Biochemist: How does a nanobody grip a surface where greasy side chains lie beside charged ones? That is the problem posed by this DUF3718 domain-containing protein from Alteromonadaceae.

Target: MKKSTLVFIGAVSAFTFAPASFADINDDLANICTIVKNDDKSELRKKLRDVQNNYRLRLGDYYTGISCGGNSLIRYAMENGSTETGTYMIKRMGVSELTAAEKDGMPLQDWAQNNGYIESEIGKELLARIN

Starting nanobody: EVQLVESGGGLVQPGGSLRLSCAASGFTYNDYVASWVRQAPGKGLEWVSYISGDGSRTNYADSVKGRFTISRDNSKNTLYLQMNSLRAEDTASYYCARLYFDGTFKFVWGQGTLVTVSS

Predicted starting complex, target first:
């Protein structure tokens, strides 16, 4: 069994891949909503760096799977006035990712306008990035 | 129900080439990132290469840069690794891995395909 081959490496540890290292991205993303709510840019930067180091992923690769109180990370930053983390996340994502429809079918720009956030500093950064 | 199946491994002489394939099934509209990871006999896992969901970004471990090329064909739900200028240290089981989201994040792994580079 090919998974048994991994056990020699990992068992030296275990019979499976070190899938705990790869399969535990949800643990590595724990508290990201709180970090954004608290506008803690230094902790956000560290968390994104840790995910990149552990999984070779950048924010745009997993952004669509994160929900904070029913919102995407950038919408959540807008709702909480989290200017430092909100603008940081916009700068770390590509234009195609920022203009894509989110899970409710609405792109960030339209949602921000409909909810009164387009004039915020985060909304201004979004517009500057995508225009 | 989601599955990854690698193929294309085998015995090859140093300097030779192989092309690995990874066929995915059971994935719905999730074109997330994909990777090749390898494990040499008696060694730990080594990340080899990464490709973004739309194929626009790639990255490689220094040990394979310039010799290996990752690609994907999302219409066929298939990931590829072209391996050129193979060396004895490339001998390993090669696994594809994909990020999958169905309400929580999962890495899905194939069973692996063995590449042996022997003079």
């Amino acid at each position: 069994m090919k998974k048994s081959t991994l056990v020699f490496i990992g068992a030296v540890s275990a019979f499976t891949f070190a899938p705990a290292s790869f399969a535990d991205i949800n643990d590595d993303l724990a508290n990201i909503c709180t970090i954004v709510k608290n506008d803690d840019k230094s902790e956000l930067r560290k968390k994104l760096r840790d995910v990149q180091n552990n999984y070779r992923l950048r924010l745009g690769d997993y952004y669509t799977g994160i929900s904070c109180g029913g919102n995407s990370l950038i919408r959540y930053a807008m709702e909480n006035g989290s200017t430092e983390t909100g603008t940081y996340m916009i700068k770390r994502m590509g234009v195609s990712e920022l203009t894509a429809a989110e899970k409710d079918g609405m792109p960030l720009q339209d949602w921000a306008q409909n909810n009164g956030y387009i004039e915020s500093e985060i909304g201004k950064e979004l517009l500057a990035r995508i225009n | 129900e989601v599955q990854l199946v690698e193929s294309g491994g085998g015995l090859v002489q140093p300097g030779g080439s192989l092309r690995l394939s990874c066929a995915a099934s059971g994935f719905t509209y999730n074109d997330y990132v994909a990777s090749w990871v390898r494990q040499a006999p008696g060694k730990g896992l080594e990340w080899v290469s990464y490709i973004s969901g739309d194929g626009s970004r790639t990255n490689y471990a220094d040990s394979v840069k310039g010799r290996f090329t990752i690609s994907r064909d999302n219409s066929k739900n298939t990931l590829y690794l072209q391996m050129n200028s193979l060396r004895a240290e490339d001998t390993a089981s090669y696994y594809c891995a994909r990020l999958y989201f169905d309400g929580t994040f999962k890495f899905v792994w194939g069973q692996g395909t063995l590449v042996t580079v022997s003079s």

Structural biologist: All structures and binding effects here are computed, not measured. Numbering runs sequentially along each chain, without an antibody scheme. Each step is compared with the template, the best design so far.

Biochemist: True or false: with histidine in place of the binder's Phe107, predicted binding weakens.

Structural biologist: True. This CDR3 phenylalanine rests against the target's Phe22, Ile25, Tyr55 and Leu57, a greasy patch that probably suits a polar ring poorly. The variant has no reliable pose.

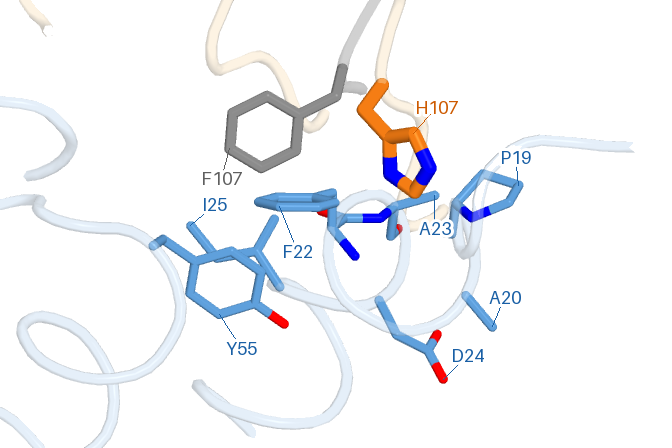
Histidine (orange) in place of Phe107 (gray), overlaid on the template's pose, near target Phe22, Ile25 and Tyr55 (blue). Throughout, dashed lines are the polar contacts of just the one model drawn; the discussion ignores those that don't recur across predictions.

Biochemist: Would you expect isoleucine in place of Leu99, in CDR3, to loosen the hold?

Structural biologist: Yes, the predicted hold loosens. Leucine only grazes the target's Leu57, Asp61 and Tyr62, yet its isomer leaves the docking uncertain. Those light contacts don't explain it.

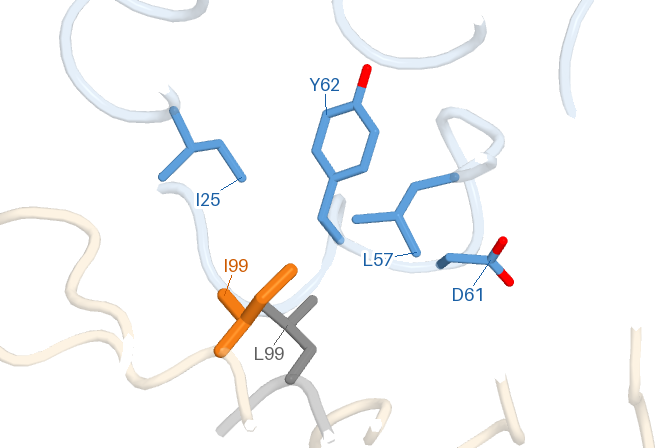
Isoleucine in place of Leu99, near target Leu57, Asp61 and Tyr62.

Biochemist: Would tyrosine in place of Val33, plus asparagine in place of Thr104, improve our hit?

Structural biologist: No, a predicted setback, without a dependable pose. CDR1's valine lies against the target's Leu57 and Asp61, and CDR3's threonine hydrogen-bonds to its Asn26. Tyrosine may crowd the interface, but either replacement could be responsible.

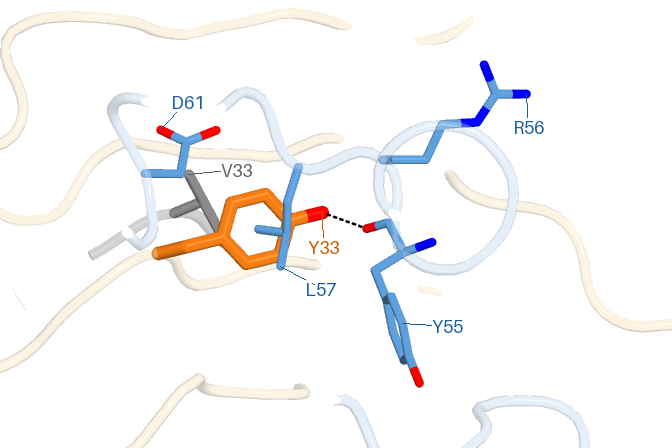
Tyrosine in place of Val33, near target Leu57 and Asp61.

Biochemist: Does arginine in place of Leu99 leave affinity intact?

Structural biologist: No, predicted affinity drops, and no convincing pose emerges despite the target's acidic Asp61 nearby. Since isoleucine also loses, leucine's particular shape may matter.

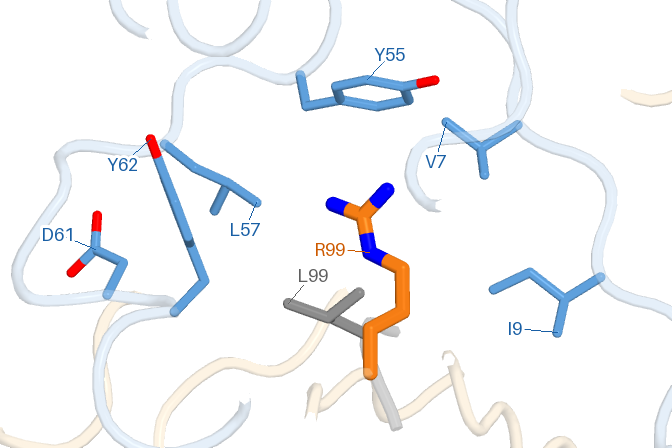
Arginine in place of Leu99, near target Leu57, Asp61 and Tyr62.

Biochemist: What comes of glutamine in place of Phe101, in CDR3?

Structural biologist: Little, as predicted binding is about the same. Both residues lie against the target's Gly65, and glutamine adds a backbone hydrogen bond there. The pose shifts, bringing binder Phe105 onto target Ile66, but the template stays.

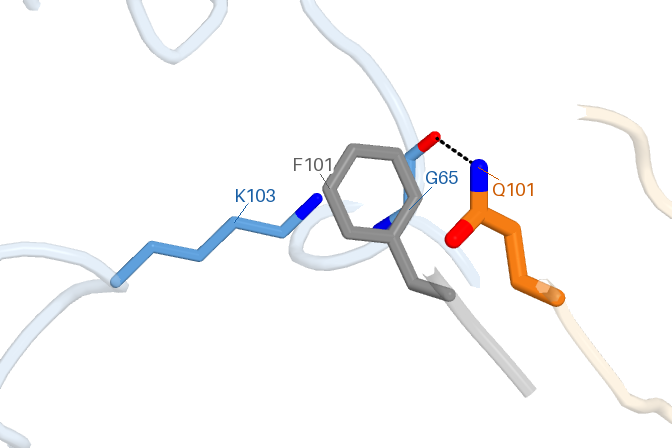
Glutamine in place of Phe101, near target Gly65.

Biochemist: True or false: aspartate in place of Tyr29, with isoleucine in place of Phe107, weakens predicted binding.

Structural biologist: False; it strengthens, and this becomes the template. Neither residue at CDR1 position 29 touches the target steadily. Isoleucine keeps only target Tyr55 among phenylalanine's partners, while binder Leu99 settles against target Leu57. A smaller hydrophobe may allow better seating, though neither replacement can claim the credit alone.

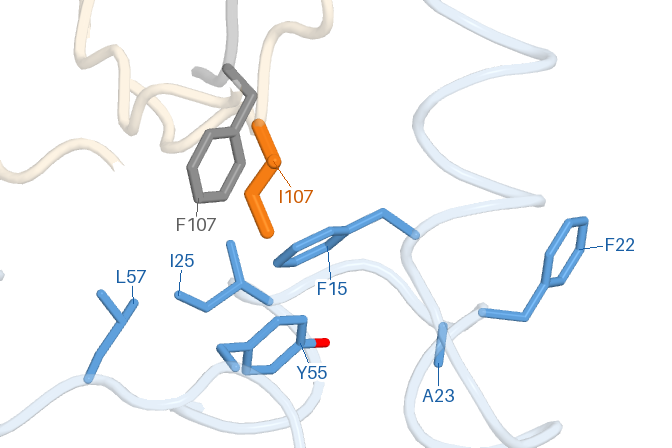
Isoleucine in place of Phe107, near target Phe22, Ile25, Tyr55 and Leu57.

Biochemist: Would you expect serine in place of Ala34, in CDR1, to loosen the hold?

Structural biologist: No, the predicted hold is essentially unchanged, although the pose moves. Neither side chain makes lasting contact with the target, and alanine stays.

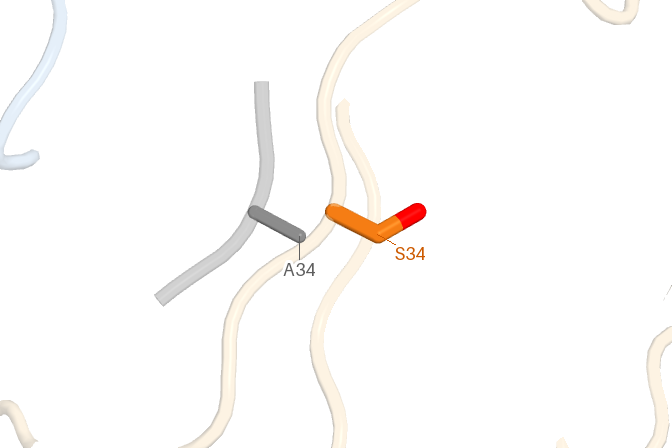
Serine in place of Ala34, with no target residue close enough to draw.

Biochemist: Would isoleucine in place of Leu99 improve our hit on this template?

Structural biologist: No, a predicted setback. Leucine now contacts the target's Leu57 and Tyr62, whereas isoleucine reaches only Leu57. Binder Tyr32 also loses its hydrogen bond to target Thr64. New contacts with target Pro19 and Ile66 apparently don't compensate.

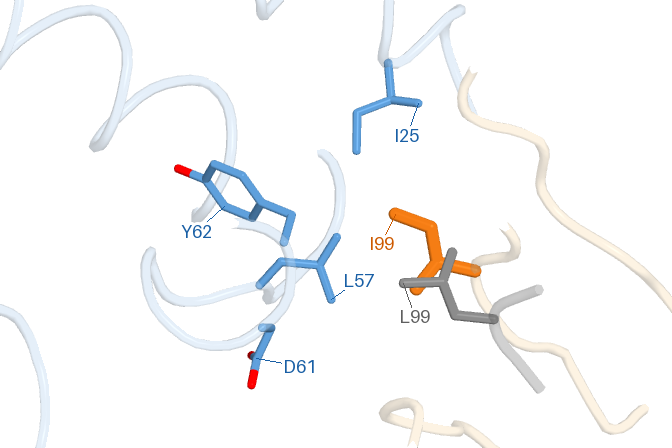
Isoleucine in place of Leu99, near target Leu57 and Tyr62.

Biochemist: Does arginine in place of Tyr50, in CDR2, leave affinity intact?

Structural biologist: Yes, predicted affinity holds roughly level, so tyrosine stays. Its hydrogen bond and packing with target Asp61 give way to a salt bridge, but arginine also approaches the target's like-charged Arg58. Elsewhere, binder Phe105 gains target Ile66, while the links from binder Arg57 to target Glu97 and binder Thr104 to target Asn26 break. Gains and losses may cancel.

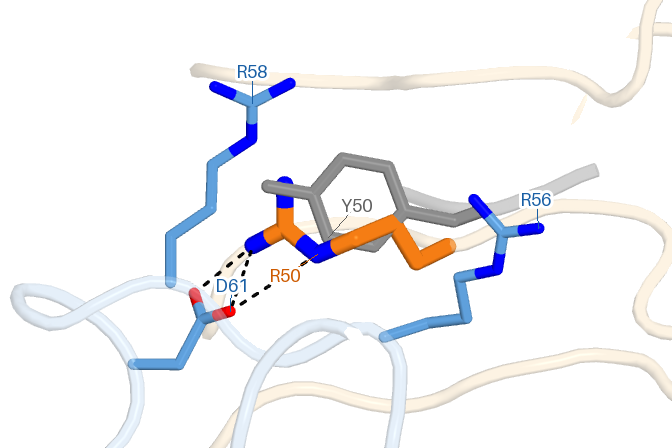
Arginine in place of Tyr50, near target Arg58 and Asp61.

Biochemist: A verdict on glutamine in place of Phe105, in CDR3?

Structural biologist: Decline, predicted to be steep, with no trustworthy pose. The ring nestles among the target's Ile25, Leu29, Tyr62 and Gly65, while its backbone hydrogen-bonds to Asn26. A polar amide probably cannot replace that hydrophobic packing.

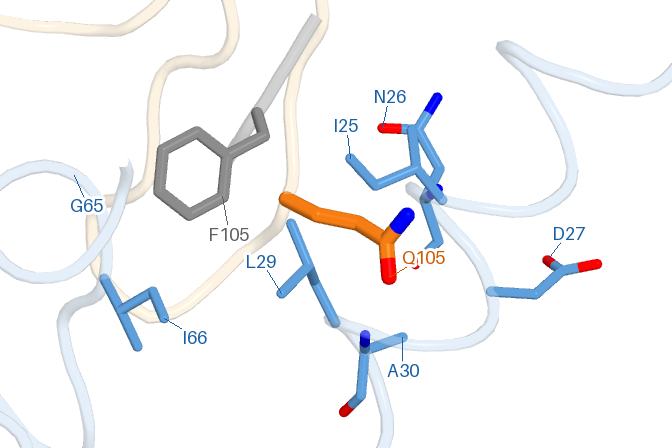
Glutamine in place of Phe105, near target Ile25, Asn26, Leu29 and Gly65.

Biochemist: True or false: with leucine in place of the binder's Arg57, in CDR2, predicted binding weakens.

Structural biologist: False; it improves, and leucine is carried forward. Arginine forms a salt bridge with target Glu97 but presses against target Arg58. Leucine keeps the Arg58 packing without the repulsion, which plausibly outweighs the lost bridge. Binder Phe105 also gains target Ile66.

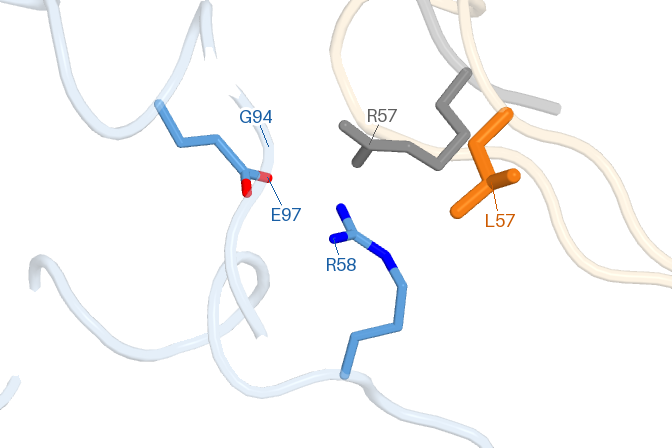
Leucine in place of binder Arg57, near target Arg58 and Glu97.

Biochemist: Would you expect arginine in place of Val33, with serine in place of Phe101, to loosen the hold?

Structural biologist: Yes, the predicted hold loosens greatly, leaving no credible pose. Arginine may be too long for valine's space beside target Leu57 and Asp61, and serine too short to cover target Gly65. Their effects can't be separated.

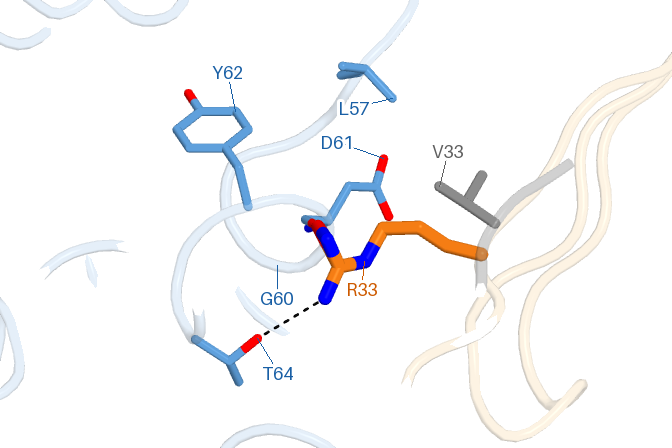
Arginine in place of Val33, near target Leu57 and Asp61.

Biochemist: Would serine in place of Phe105 improve our hit?

Structural biologist: No, a large predicted setback, again with uncertain docking. Serine could in principle keep the backbone bond to target Asn26, so the ring's packing, now including target Ile66, seems the crucial part.

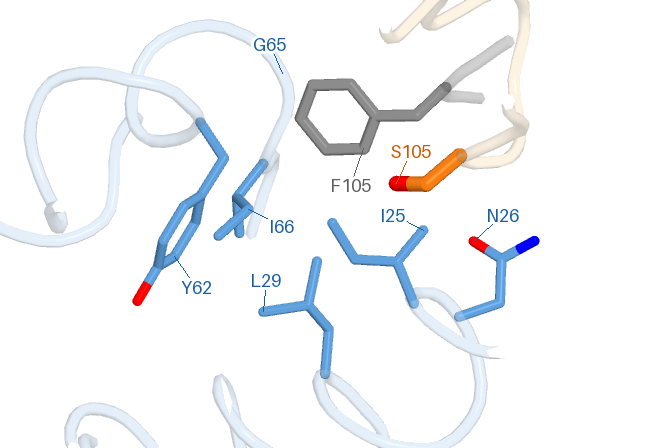
Serine in place of Phe105, near target Ile25, Leu29, Tyr62 and Ile66.

Biochemist: Does alanine in place of Val33 leave affinity intact?

Structural biologist: Predicted affinity actually increases, giving a new template. Alanine gives up target Leu57 but keeps Asp61, which binder Leu99 now also contacts. Less bulk may let the surfaces close, consistent with the losses in pairs containing tyrosine or arginine here.

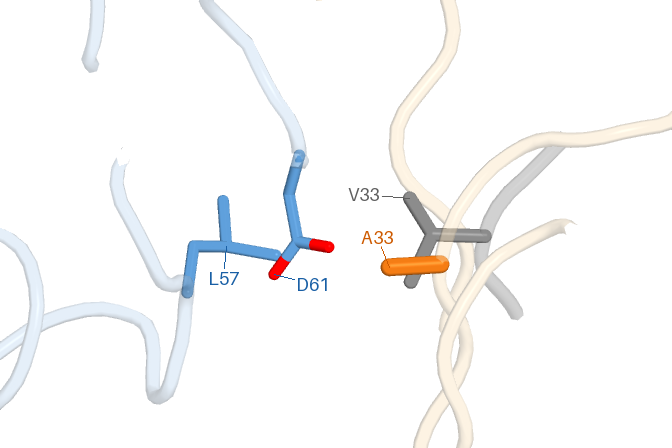
Alanine in place of Val33, near target Leu57 and Asp61.

Biochemist: A verdict on phenylalanine in place of Tyr50?

Structural biologist: Decline, and a large one in the prediction. Tyrosine contacts and hydrogen-bonds to the target's Arg58 and Asp61. Without the hydroxyl, the ring lies against target Arg56 instead, and binder Leu99 loses Asp61. A polar group reaching Asp61 seems important, which would also explain why arginine is tolerated.

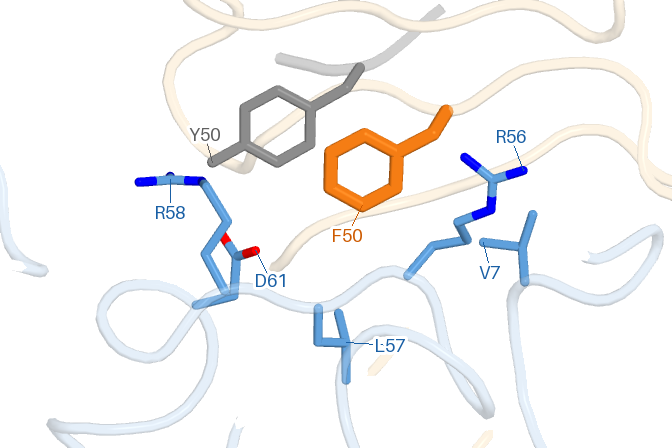
Phenylalanine in place of Tyr50, near target Arg56, Arg58 and Asp61.

Biochemist: True or false: with glycine in place of Tyr32, in CDR1, predicted binding weakens.

Structural biologist: False; it improves, and glycine joins the template. Tyrosine by now has no stable target contact, and glycine makes none. The pose shifts, but the contacts don't explain the gain.

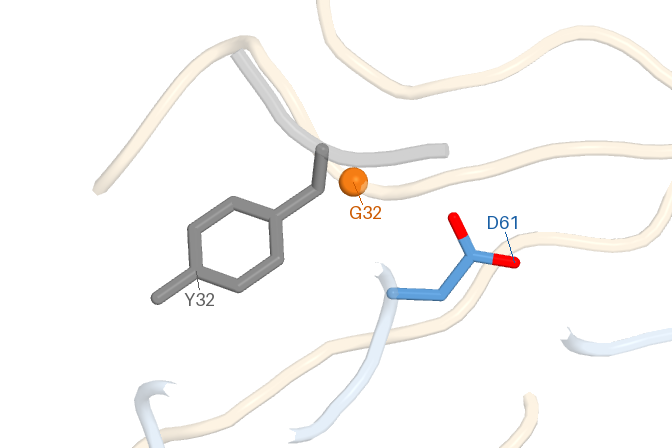
Glycine in place of Tyr32, near target Asp61.

Biochemist: Would you expect threonine in place of Tyr50, with asparagine in place of Phe101, to loosen the hold?

Structural biologist: Yes, the predicted hold loosens sharply. Threonine loses target Arg58 and Asp61 and merely brushes Arg56, asparagine hardly reaches target Gly65, and binder Leu99 slips off Asp61. Both replacements may be too short, though their shares are unknown.

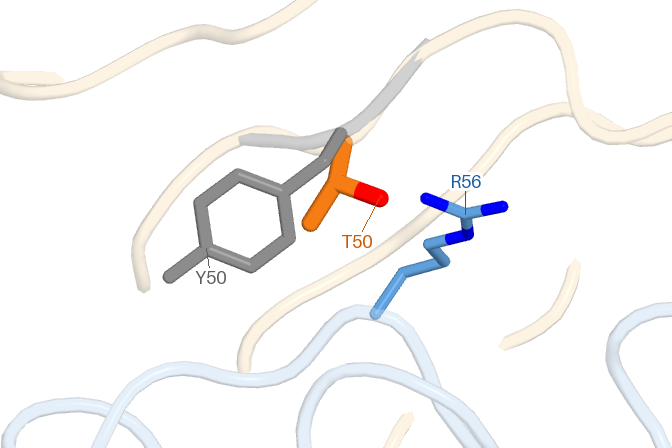
Threonine in place of Tyr50, near target Arg56, with the template overlaid on the new pose.

Biochemist: Would aspartate in place of Asn59, plus threonine in place of Lys106, improve our hit?

Structural biologist: No, a lateral change in the prediction, so the template stays. CDR2's asparagine only skims target Arg58, and CDR3's lysine target Ile25. Neither replacement makes steady contact, suggesting both positions are peripheral.

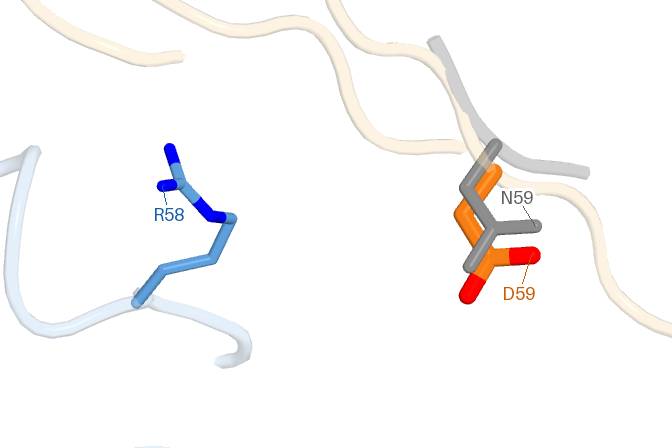
Aspartate in place of Asn59, near target Arg58.

Biochemist: Which design is best overall?

Structural biologist: The one carrying Asp29, Gly32, Ala33, Leu57 and Ile107. It is predicted to bind far better than the start, with a confidently modelled interface.

Final nanobody: EVQLVESGGGLVQPGGSLRLSCAASGFTDNDGAASWVRQAPGKGLEWVSYISGDGSLTNYADSVKGRFTISRDNSKNTLYLQMNSLRAEDTASYYCARLYFDGTFKIVWGQGTLVTVSS

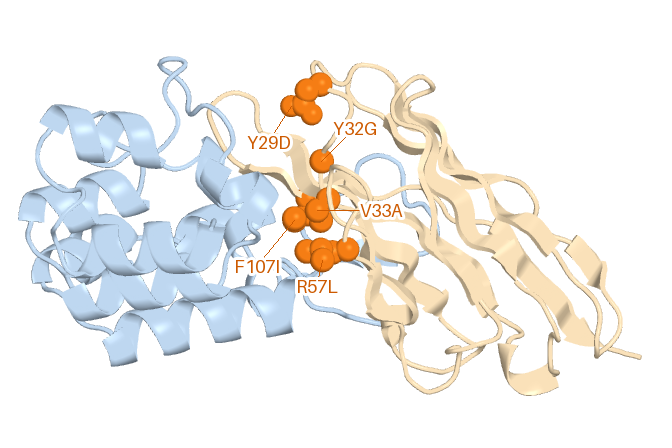
The final complex, with the target pale blue, the binder pale orange and side chains that differ from the start as orange spheres.

Biochemist: What does this target want from a binder?

Structural biologist: The predictions favor a hydrophobic CDR3: Phe105 against the target's Leu29, Tyr62, Gly65 and Ile66, Leu99 against its Leu57, Asp61 and Tyr62, and Ile107 against its Ile25 and Tyr55. Binder Thr104 and the Phe105 backbone hydrogen-bond to target Asn26, while framework Trp47 rests on target Arg56. Binder position 101 covers target Gly65 with either phenylalanine or glutamine.

Around target Asp61, they favor a small residue at binder position 33 and a long hydrogen-bond donor at 50, such as tyrosine. At binder position 57, near target Arg58, neutral leucine is preferred to arginine. They argue against polar replacements at 105 or 107, isoleucine or arginine at 99, removing Tyr50's hydroxyl and, less certainly, bulk at 33.